The starting design is a nanobody modelled against a helical face of its target, a stress responsive A/B barrel domain protein from Nitzschia inconspicua.

Target: MHVKHIVMFTIQDDAPEEKVEAMKQGLLSLPKLVDGFIGFELGVDLKLAAGQDHPAGKNRSIVWTAWFASVPDYERYNESKEHIALVNDLIKPIIVPGSRAAIQYECH

Starting nanobody: QVQLVESGGGLVQAGGSLRLSCAASGSISSAIPMGWYRQAPGKQRELVAAIVVGILTFYADSVKGRFTLSRDNAKNTVYLQMNSLKPEDTAVYYCNVLQSGDYWGQGTQVTVSS

Predicted complex (target, then binder):
Amino acid sequence: MHVKHIVMFTIQDDAPEEKVEAMKQGLLSLPKLVDGFIGFELGVDLKLAAGQDHPAGKNRSIVWTAWFASVPDYERYNESKEHIALVNDLIKPIIVPGSRAAIQYECH
Amino acid sequence: QVQLVESGGGLVQAGGSLRLSCAASGSISSAIPMGWYRQAPGKQRELVAAIVVGILTFYADSVKGRFTLSRDNAKNTVYLQMNSLKPEDTAVYYCNVLQSGDYWGQGTQVTVSS
């Protein structure tokens, strides 16, 4: 039994490339900074035309997926200093406000 | 492939200081997170300091306030300034990237005498 966390957000069109890369590398370092990861994945939207025209909202730019053995393990990650610092210093400055979409669910 | 070489270790009295260096063989983006690890005899290797994007630094509780991690991108080098050294800081110190890193160098020995 695992708990999976998926979060997506949109990178601002004018975000500096070096800051986007720093944000990606920061996310990829979290499994080494915070205990409890079973797995993780970082994905970048392919920008396929079909997904960008939806009237209810466009595709996000990027997805971060992480999974843990339990809800408490996810919560410890979510509240960790390392994760909070990355969110505040690397993610929030370069994403479109309001573009974050996230879910946590039980998987096998 | 990037090779990382540690240097700057040695024998020092308790309360003393050392500065470790980690030189990369190739150009490493300043965006790539780097860390210093240590391994004492009979113990598991542990992360003691990490630097993410130049300004985000994280330290193990046992070294917080005593060790300072910095990066010199022009020299392609990461430094660990170790102050107020204690005998329990005695270990082989290694640097590595914080992402995919099965690659460990020889390390540099730090010995703190009482």

Residues are numbered sequentially along each chain. In the binder's CDR1, Ala31 rests on target Glu21 and Ala22, and Pro33 on Gln25 and Ser29. In CDR2, Val53, Leu56 and Phe58 cover a largely nonpolar stretch including target Leu33, Ala85 and Leu90. CDR3 contributes Leu98 and Gln99, while framework Lys64 lies near the like charge of target Lys81.

All structures and binding changes here are computed predictions, not observations. Each mutant is built from and compared with the best design so far, the incumbent. Changes are always in the binder.

What happens on changing isoleucine 32 to leucine, leucine 98 to methionine and glycine 101 to proline? Ile32 has no steady contact, Leu98 lies against target Ser29, Lys32 and Leu33, and Gly101 grazes Lys32.

Result: Predicted binding is weaker, and the mutant cannot be placed reliably. Proline may constrain CDR3, but the changes cannot be separated.

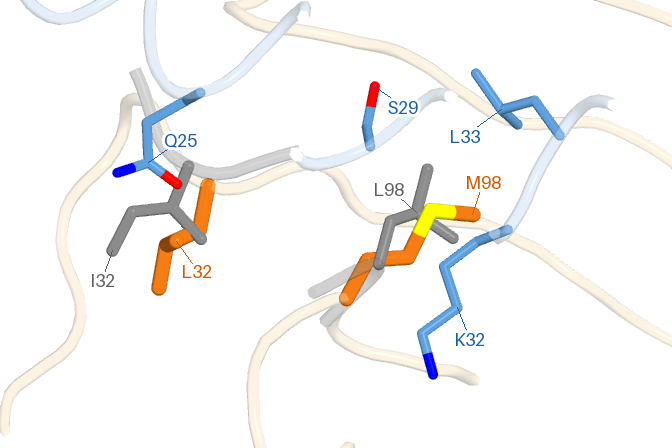
Leucine 98 to methionine and isoleucine 32 to leucine near target Gln25, Ser29, Lys32 and Leu33, with old side chains gray, new ones orange and target residues blue. In every panel, a dashed line is a polar contact in that particular model; the text goes by what most predictions agree on, which may be fewer bonds.

What about valine 53 to leucine, leucine 98 to isoleucine and glutamine 99 to phenylalanine? Val53 touches target Ala22 and Leu90, Leu98 sits by Lys32, and Gln99 hydrogen-bonds to Gln25 and meets Leu28.

Result: The mutant ranks worse, with an uncertain pose. Phenylalanine cannot supply glutamine's hydrogen bond, and leucine may crowd position 53.

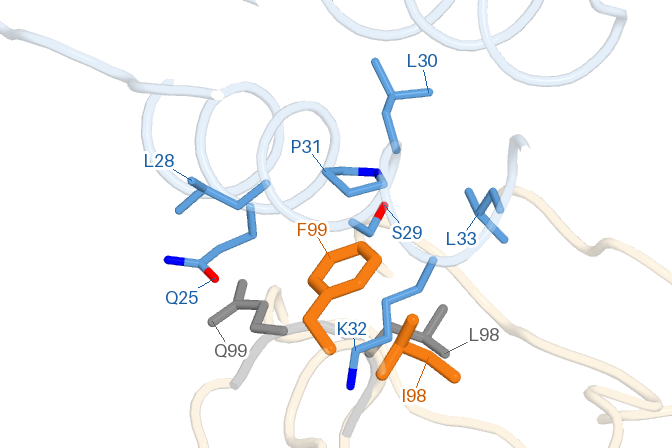
Glutamine 99 to phenylalanine and leucine 98 to isoleucine, overlaid on the incumbent's pose near target Gln25, Leu28 and Lys32.

How does valine 53 to glycine fare alone? It removes the side chain that meets target Ala22 and Leu90.

Result: Predicted affinity increases greatly, and this becomes the incumbent. Gly53 only brushes those residues, but binder Ile32 now reaches target Gln25. Removing bulk probably lets the loops settle closer to the helices.

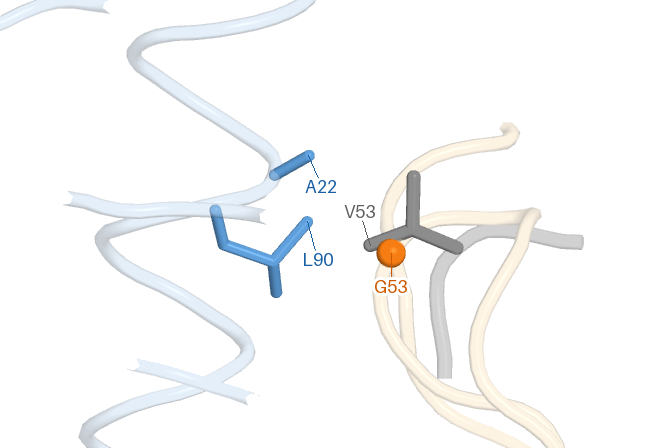
Valine 53 to glycine beside target Ala22 and Leu90.

What follows from isoleucine 32 to leucine, proline 33 to threonine and valine 52 to tyrosine? Ile32 contacts target Gln25, Pro33 contacts Gln25 and Ser29, and Val52 just skims Gly26, Ser29, Leu33 and Leu90.

Result: Predicted binding is stronger, and all three changes carry forward. Leu32 stays on target Gln25, Thr33 hydrogen-bonds to Ser29, and Tyr52 lies against Leu33 and Glu82, hydrogen-bonding to the latter's backbone. Elsewhere, binder Tyr37 and Asn96 gain hydrogen bonds to target Lys32, and Leu56 reaches Leu86, though Phe58 leaves Ala85. Filling space while pairing polar groups plausibly explains the gain.

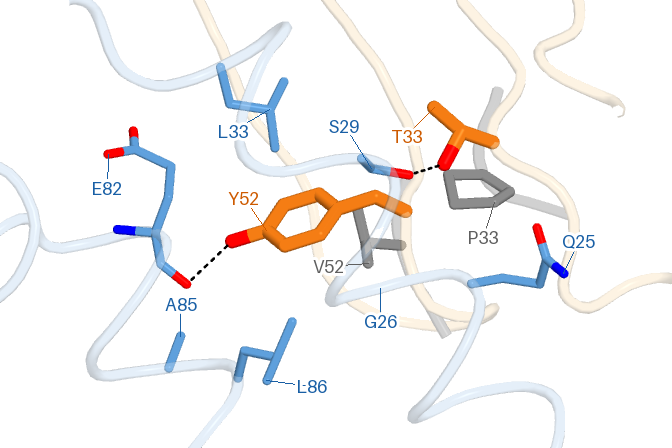
Valine 52 to tyrosine and proline 33 to threonine near target Ser29, Leu33 and Glu82.

Where do alanine 31 to glutamine, leucine 32 to proline and aspartate 102 to tyrosine lead? Ala31 nestles against target Glu21, Ala22 and Gln25, Leu32 touches Gln25, and Asp102 forms a salt bridge with Lys32.

Result: This is expected to be a much weaker binder, and no dependable pose emerges. Tyrosine removes the charge paired with the target lysine, and proline may distort CDR1.

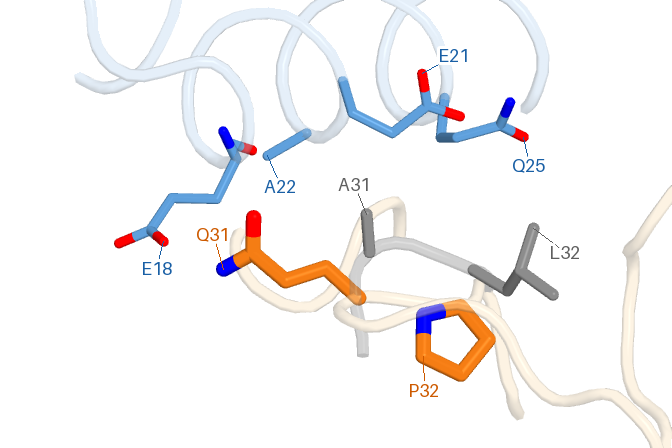
Alanine 31 to glutamine and leucine 32 to proline, overlaid on the incumbent's pose near target Glu21, Ala22 and Gln25.

What does glycine 53 to arginine do? The glycine lightly touches target Ala22, Gly26 and Leu90.

Result: Predicted affinity decreases sharply, and the binder's placement becomes uncertain. There is probably no room for a long, charged side chain so close to the helix.

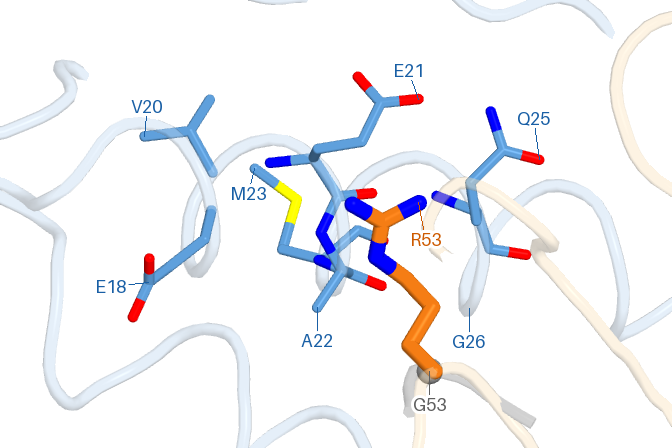
Glycine 53 to arginine, overlaid on the incumbent's pose near target Ala22, Gln25 and Gly26.

How about alanine 31 to tryptophan, tyrosine 52 to phenylalanine and isoleucine 55 to asparagine? Ala31 meets target Glu21, Ala22 and Gln25, Tyr52 bonds to the Glu82 backbone, and Ile55 leans on Leu90.

Result: The mutant ranks far worse. Trp31 additionally reaches target Glu18, but Phe52 keeps its packing without the hydrogen bond, and Asn55 has no steady contact. Binder Leu32 and Thr33 lose packing, and Tyr37 loses its bond to target Lys32. The tryptophan's added surface apparently cannot offset these losses.

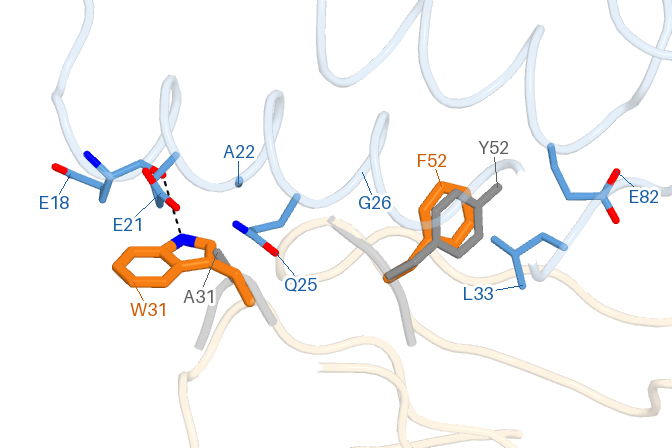
Tyrosine 52 to phenylalanine and alanine 31 to tryptophan near target Glu18, Glu21, Leu33 and Glu82.

What comes of serine 29 to aspartate, leucine 32 to tyrosine and asparagine 96 to leucine? The serine grazes target Glu21, Leu32 rests on Gln25, and Asn96 hydrogen-bonds to Lys32.

Result: These changes are predicted to impair binding. Asp29 and Tyr32 keep the old contacts, but Leu96 and binder Tyr37 make no hydrogen bond to target Lys32, and Thr33 loses its packing on Ser29. Depriving the lysine of polar partners is a likely cost.

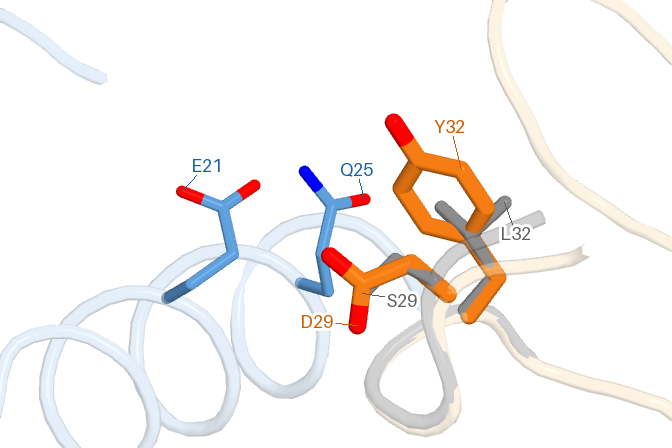
Leucine 32 to tyrosine and serine 29 to aspartate beside target Gln25 and Glu21.

And serine 29 to glycine, glycine 53 to serine and leucine 98 to arginine? The serine brushes target Glu21, Gly53 sits by Ala22, Gly26 and Leu90, and Leu98 presses on Ser29 and Lys32.

Result: Predicted binding is much weaker, with no trustworthy pose. Arginine may repel target Lys32, and even serine may be too large at position 53.

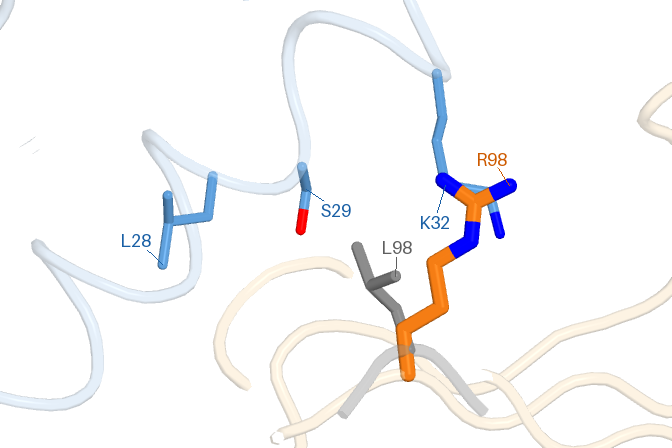
Leucine 98 to arginine, overlaid on the incumbent's pose near target Leu28, Ser29 and Lys32.

What is the effect of threonine 33 to alanine? The threonine both touches and hydrogen-bonds to target Ser29.

Result: This single change ranks far worse and leaves the pose in doubt. Alanine lacks threonine's hydroxyl and branch, suggesting that its snug polar fit helps anchor the incumbent.

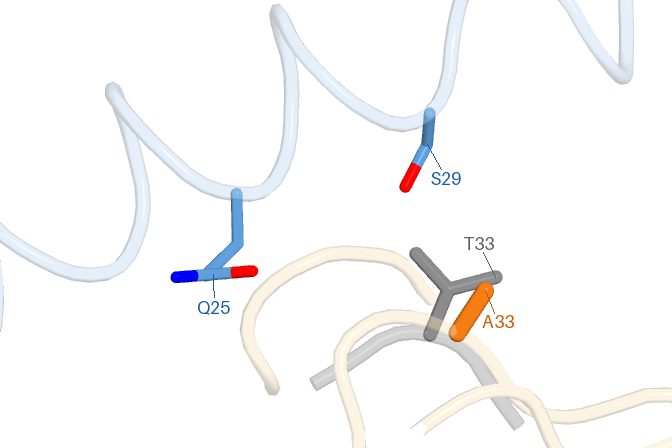
Threonine 33 to alanine near target Gln25 and Ser29.

What should we expect from methionine 34 to valine, threonine 57 to isoleucine and serine 100 to glutamate? None of these residues touches the target steadily.

Result: Predicted affinity decreases steeply, and no reliable pose is found. The contacts do not explain this, though position 34 usually faces the nanobody's core and may support CDR1.

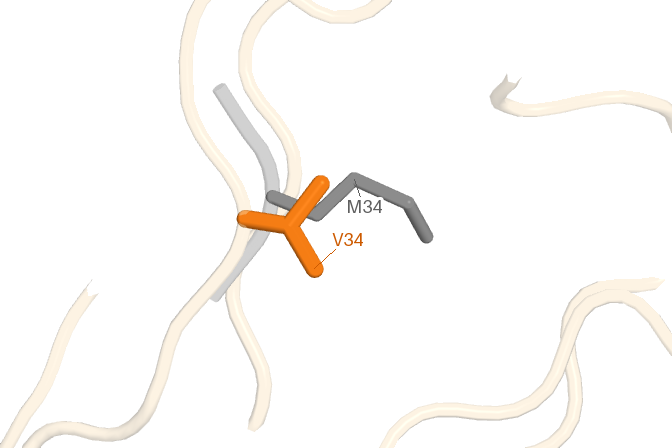
Methionine 34 to valine, with no target residue close enough to draw.

How does threonine 33 to arginine compare? Again the change replaces the hydrogen-bonding partner of target Ser29.

Result: A much weaker binder is expected. The nanobody adopts a different pose, in which Arg33 forms a salt bridge with target Asp89. Arginine probably cannot fit threonine's place, and the new charge pair does not compensate.

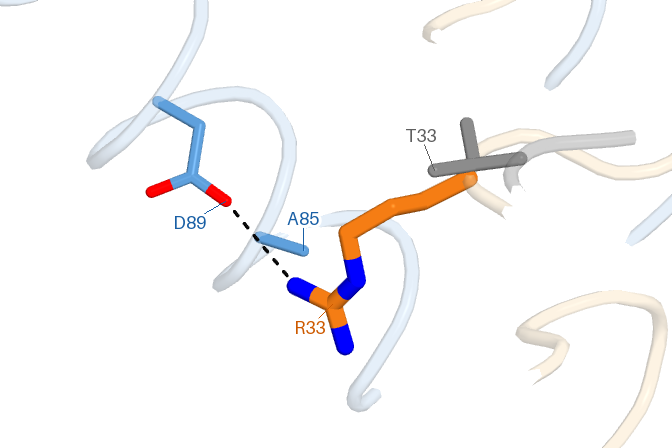
Threonine 33 to arginine near target Ala85 and Asp89, with the incumbent overlaid on the mutant's pose.

What about tyrosine 52 to isoleucine, leucine 56 to methionine and leucine 98 to tryptophan? Tyr52 meets target Leu33 and Glu82, Leu56 covers Ala85, Leu86, Asp89 and Leu90, and Leu98 touches Ser29 and Lys32.

Result: The mutant ranks far worse and cannot be positioned with confidence. All the replacements are nonpolar, so shape and tyrosine's hydroxyl probably matter beyond hydrophobicity alone.

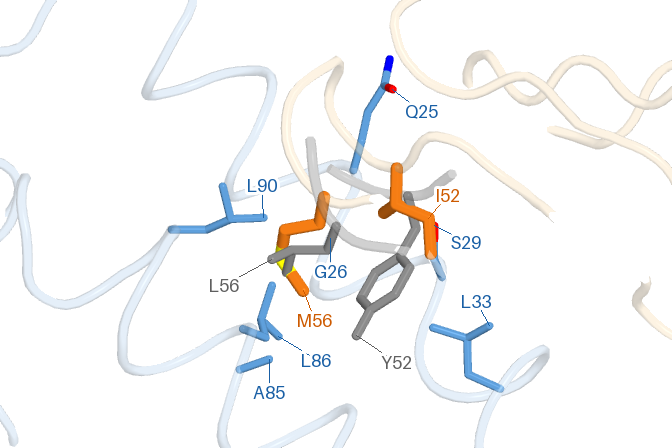
Tyrosine 52 to isoleucine and leucine 56 to methionine near target Leu33, Ala85, Leu86 and Leu90.

What happens with glycine 53 to aspartate, leucine 56 to glutamate and leucine 98 to isoleucine? Gly53 and Leu56 both border target Leu90, and Leu98 lies on Ser29 and Lys32.

Result: The combination is predicted to impair binding severely, and the pose is unresolved. Burying carboxylates against a mostly nonpolar patch, close to target Asp89, is probably costly.

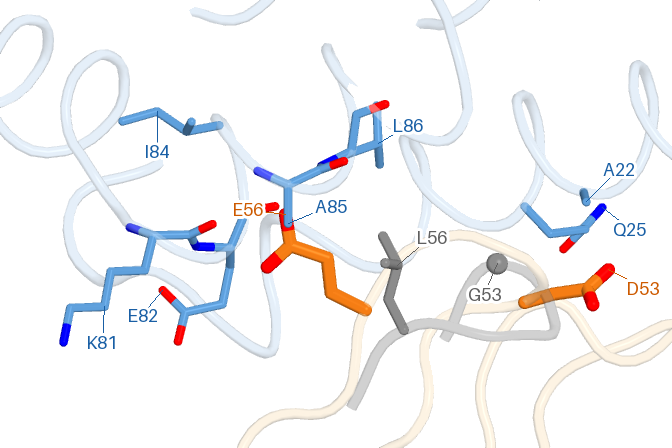
Leucine 56 to glutamate and glycine 53 to aspartate, overlaid on the incumbent's pose near target Ala22, Ala85 and Leu86.

How do alanine 31 to leucine, threonine 33 to histidine and leucine 56 to histidine fare? Ala31 sits by target Ala22, Thr33 bonds to Ser29, and Leu56 covers the patch around Leu86.

Result: Predicted binding is far weaker, without a settled pose. Histidine may be too bulky at position 33 and too polar at 56.

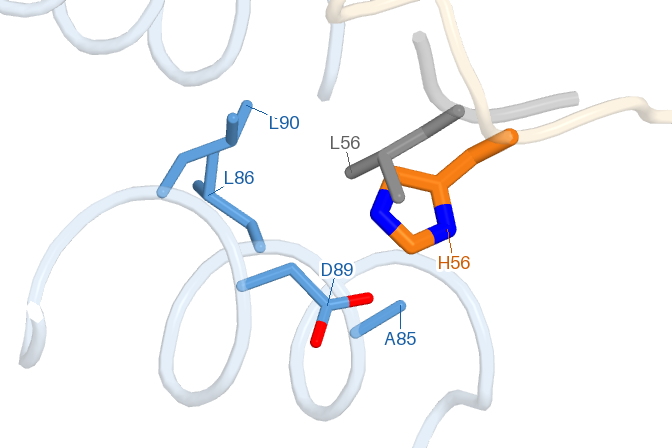
Leucine 56 to histidine beside target Ala85, Leu86, Asp89 and Leu90.

Where do serine 29 to tryptophan, threonine 33 to isoleucine and tyrosine 52 to asparagine lead? The serine skims target Glu21, Thr33 bonds to target Ser29, and Tyr52 to the Glu82 backbone.

Result: Predicted affinity decreases greatly, and the placement is unreliable. Isoleucine keeps threonine's branch without its hydroxyl, and asparagine is probably too short to stand in for tyrosine.

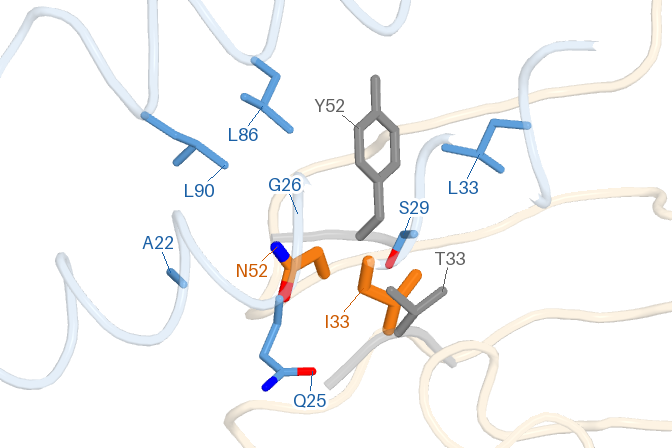
Tyrosine 52 to asparagine and threonine 33 to isoleucine, overlaid on the incumbent's pose near target Ser29 and Leu33.

What follows from phenylalanine 58 to lysine, serine 100 to glycine and glycine 101 to arginine? Phe58 rests on target Leu33 and Glu82, while the other two have no steady contact.

Result: These changes are predicted to improve binding, and the mutant becomes the incumbent. Lys58 keeps the packing, hydrogen-bonds to the backbone of target Leu33 and forms a salt bridge with Glu82. Gly100 and Arg101 make no steady contact, and binder Tyr37 loses its hydrogen bond to target Lys32. Lysine's nonpolar stem and charged tip seem to suit this spot, although its contribution is not isolated.

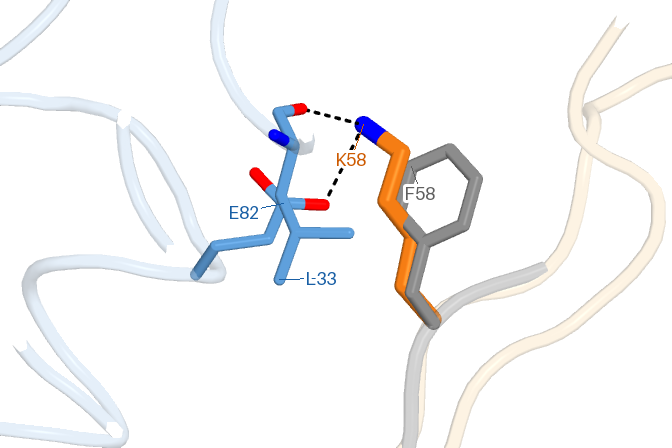
Phenylalanine 58 to lysine beside target Leu33 and Glu82.

This mutant is the best overall, with a confidently modelled interface and far stronger predicted binding than the start. It carries Leu32, Thr33, Tyr52, Gly53, Lys58, Gly100 and Arg101.

Final nanobody: QVQLVESGGGLVQAGGSLRLSCAASGSISSALTMGWYRQAPGKQRELVAAIYGGILTKYADSVKGRFTLSRDNAKNTVYLQMNSLKPEDTAVYYCNVLQGRDYWGQGTQVTVSS

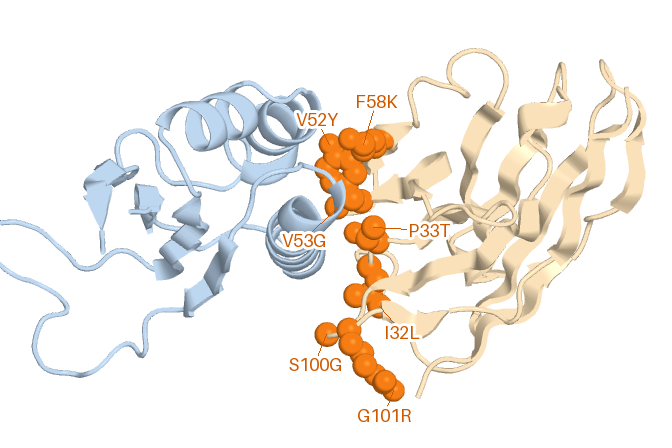
The final complex, with the target pale blue, the binder pale orange and side chains that differ from the start as orange spheres.

What, then, does this target want from a binder? Single changes give the clearest evidence: the predictions favor glycine at position 53, close to target Ala22 and Gly26, and threonine at 33, hydrogen-bonded to target Ser29.

On the less direct evidence of combined changes, they favor tyrosine at 52, reaching the target's Glu82 backbone, and lysine at 58, pairing with that residue's carboxylate. Nonpolar Ile55 and Leu56 suit the patch around target Leu90, while Ala31 and Leu32 fit against Gln25. Target Lys32 is well served by Leu98 and Tyr37 alongside it, with Asn96 and Asp102 as polar partners.

The predictions argue against bulk at 53, replacing the hydroxyl-bearing residues at 33 and 52, putting polar groups on the leucine patch, and stripping target Lys32 of its partners. They also caution against assuming that a residue without target contacts is free to change.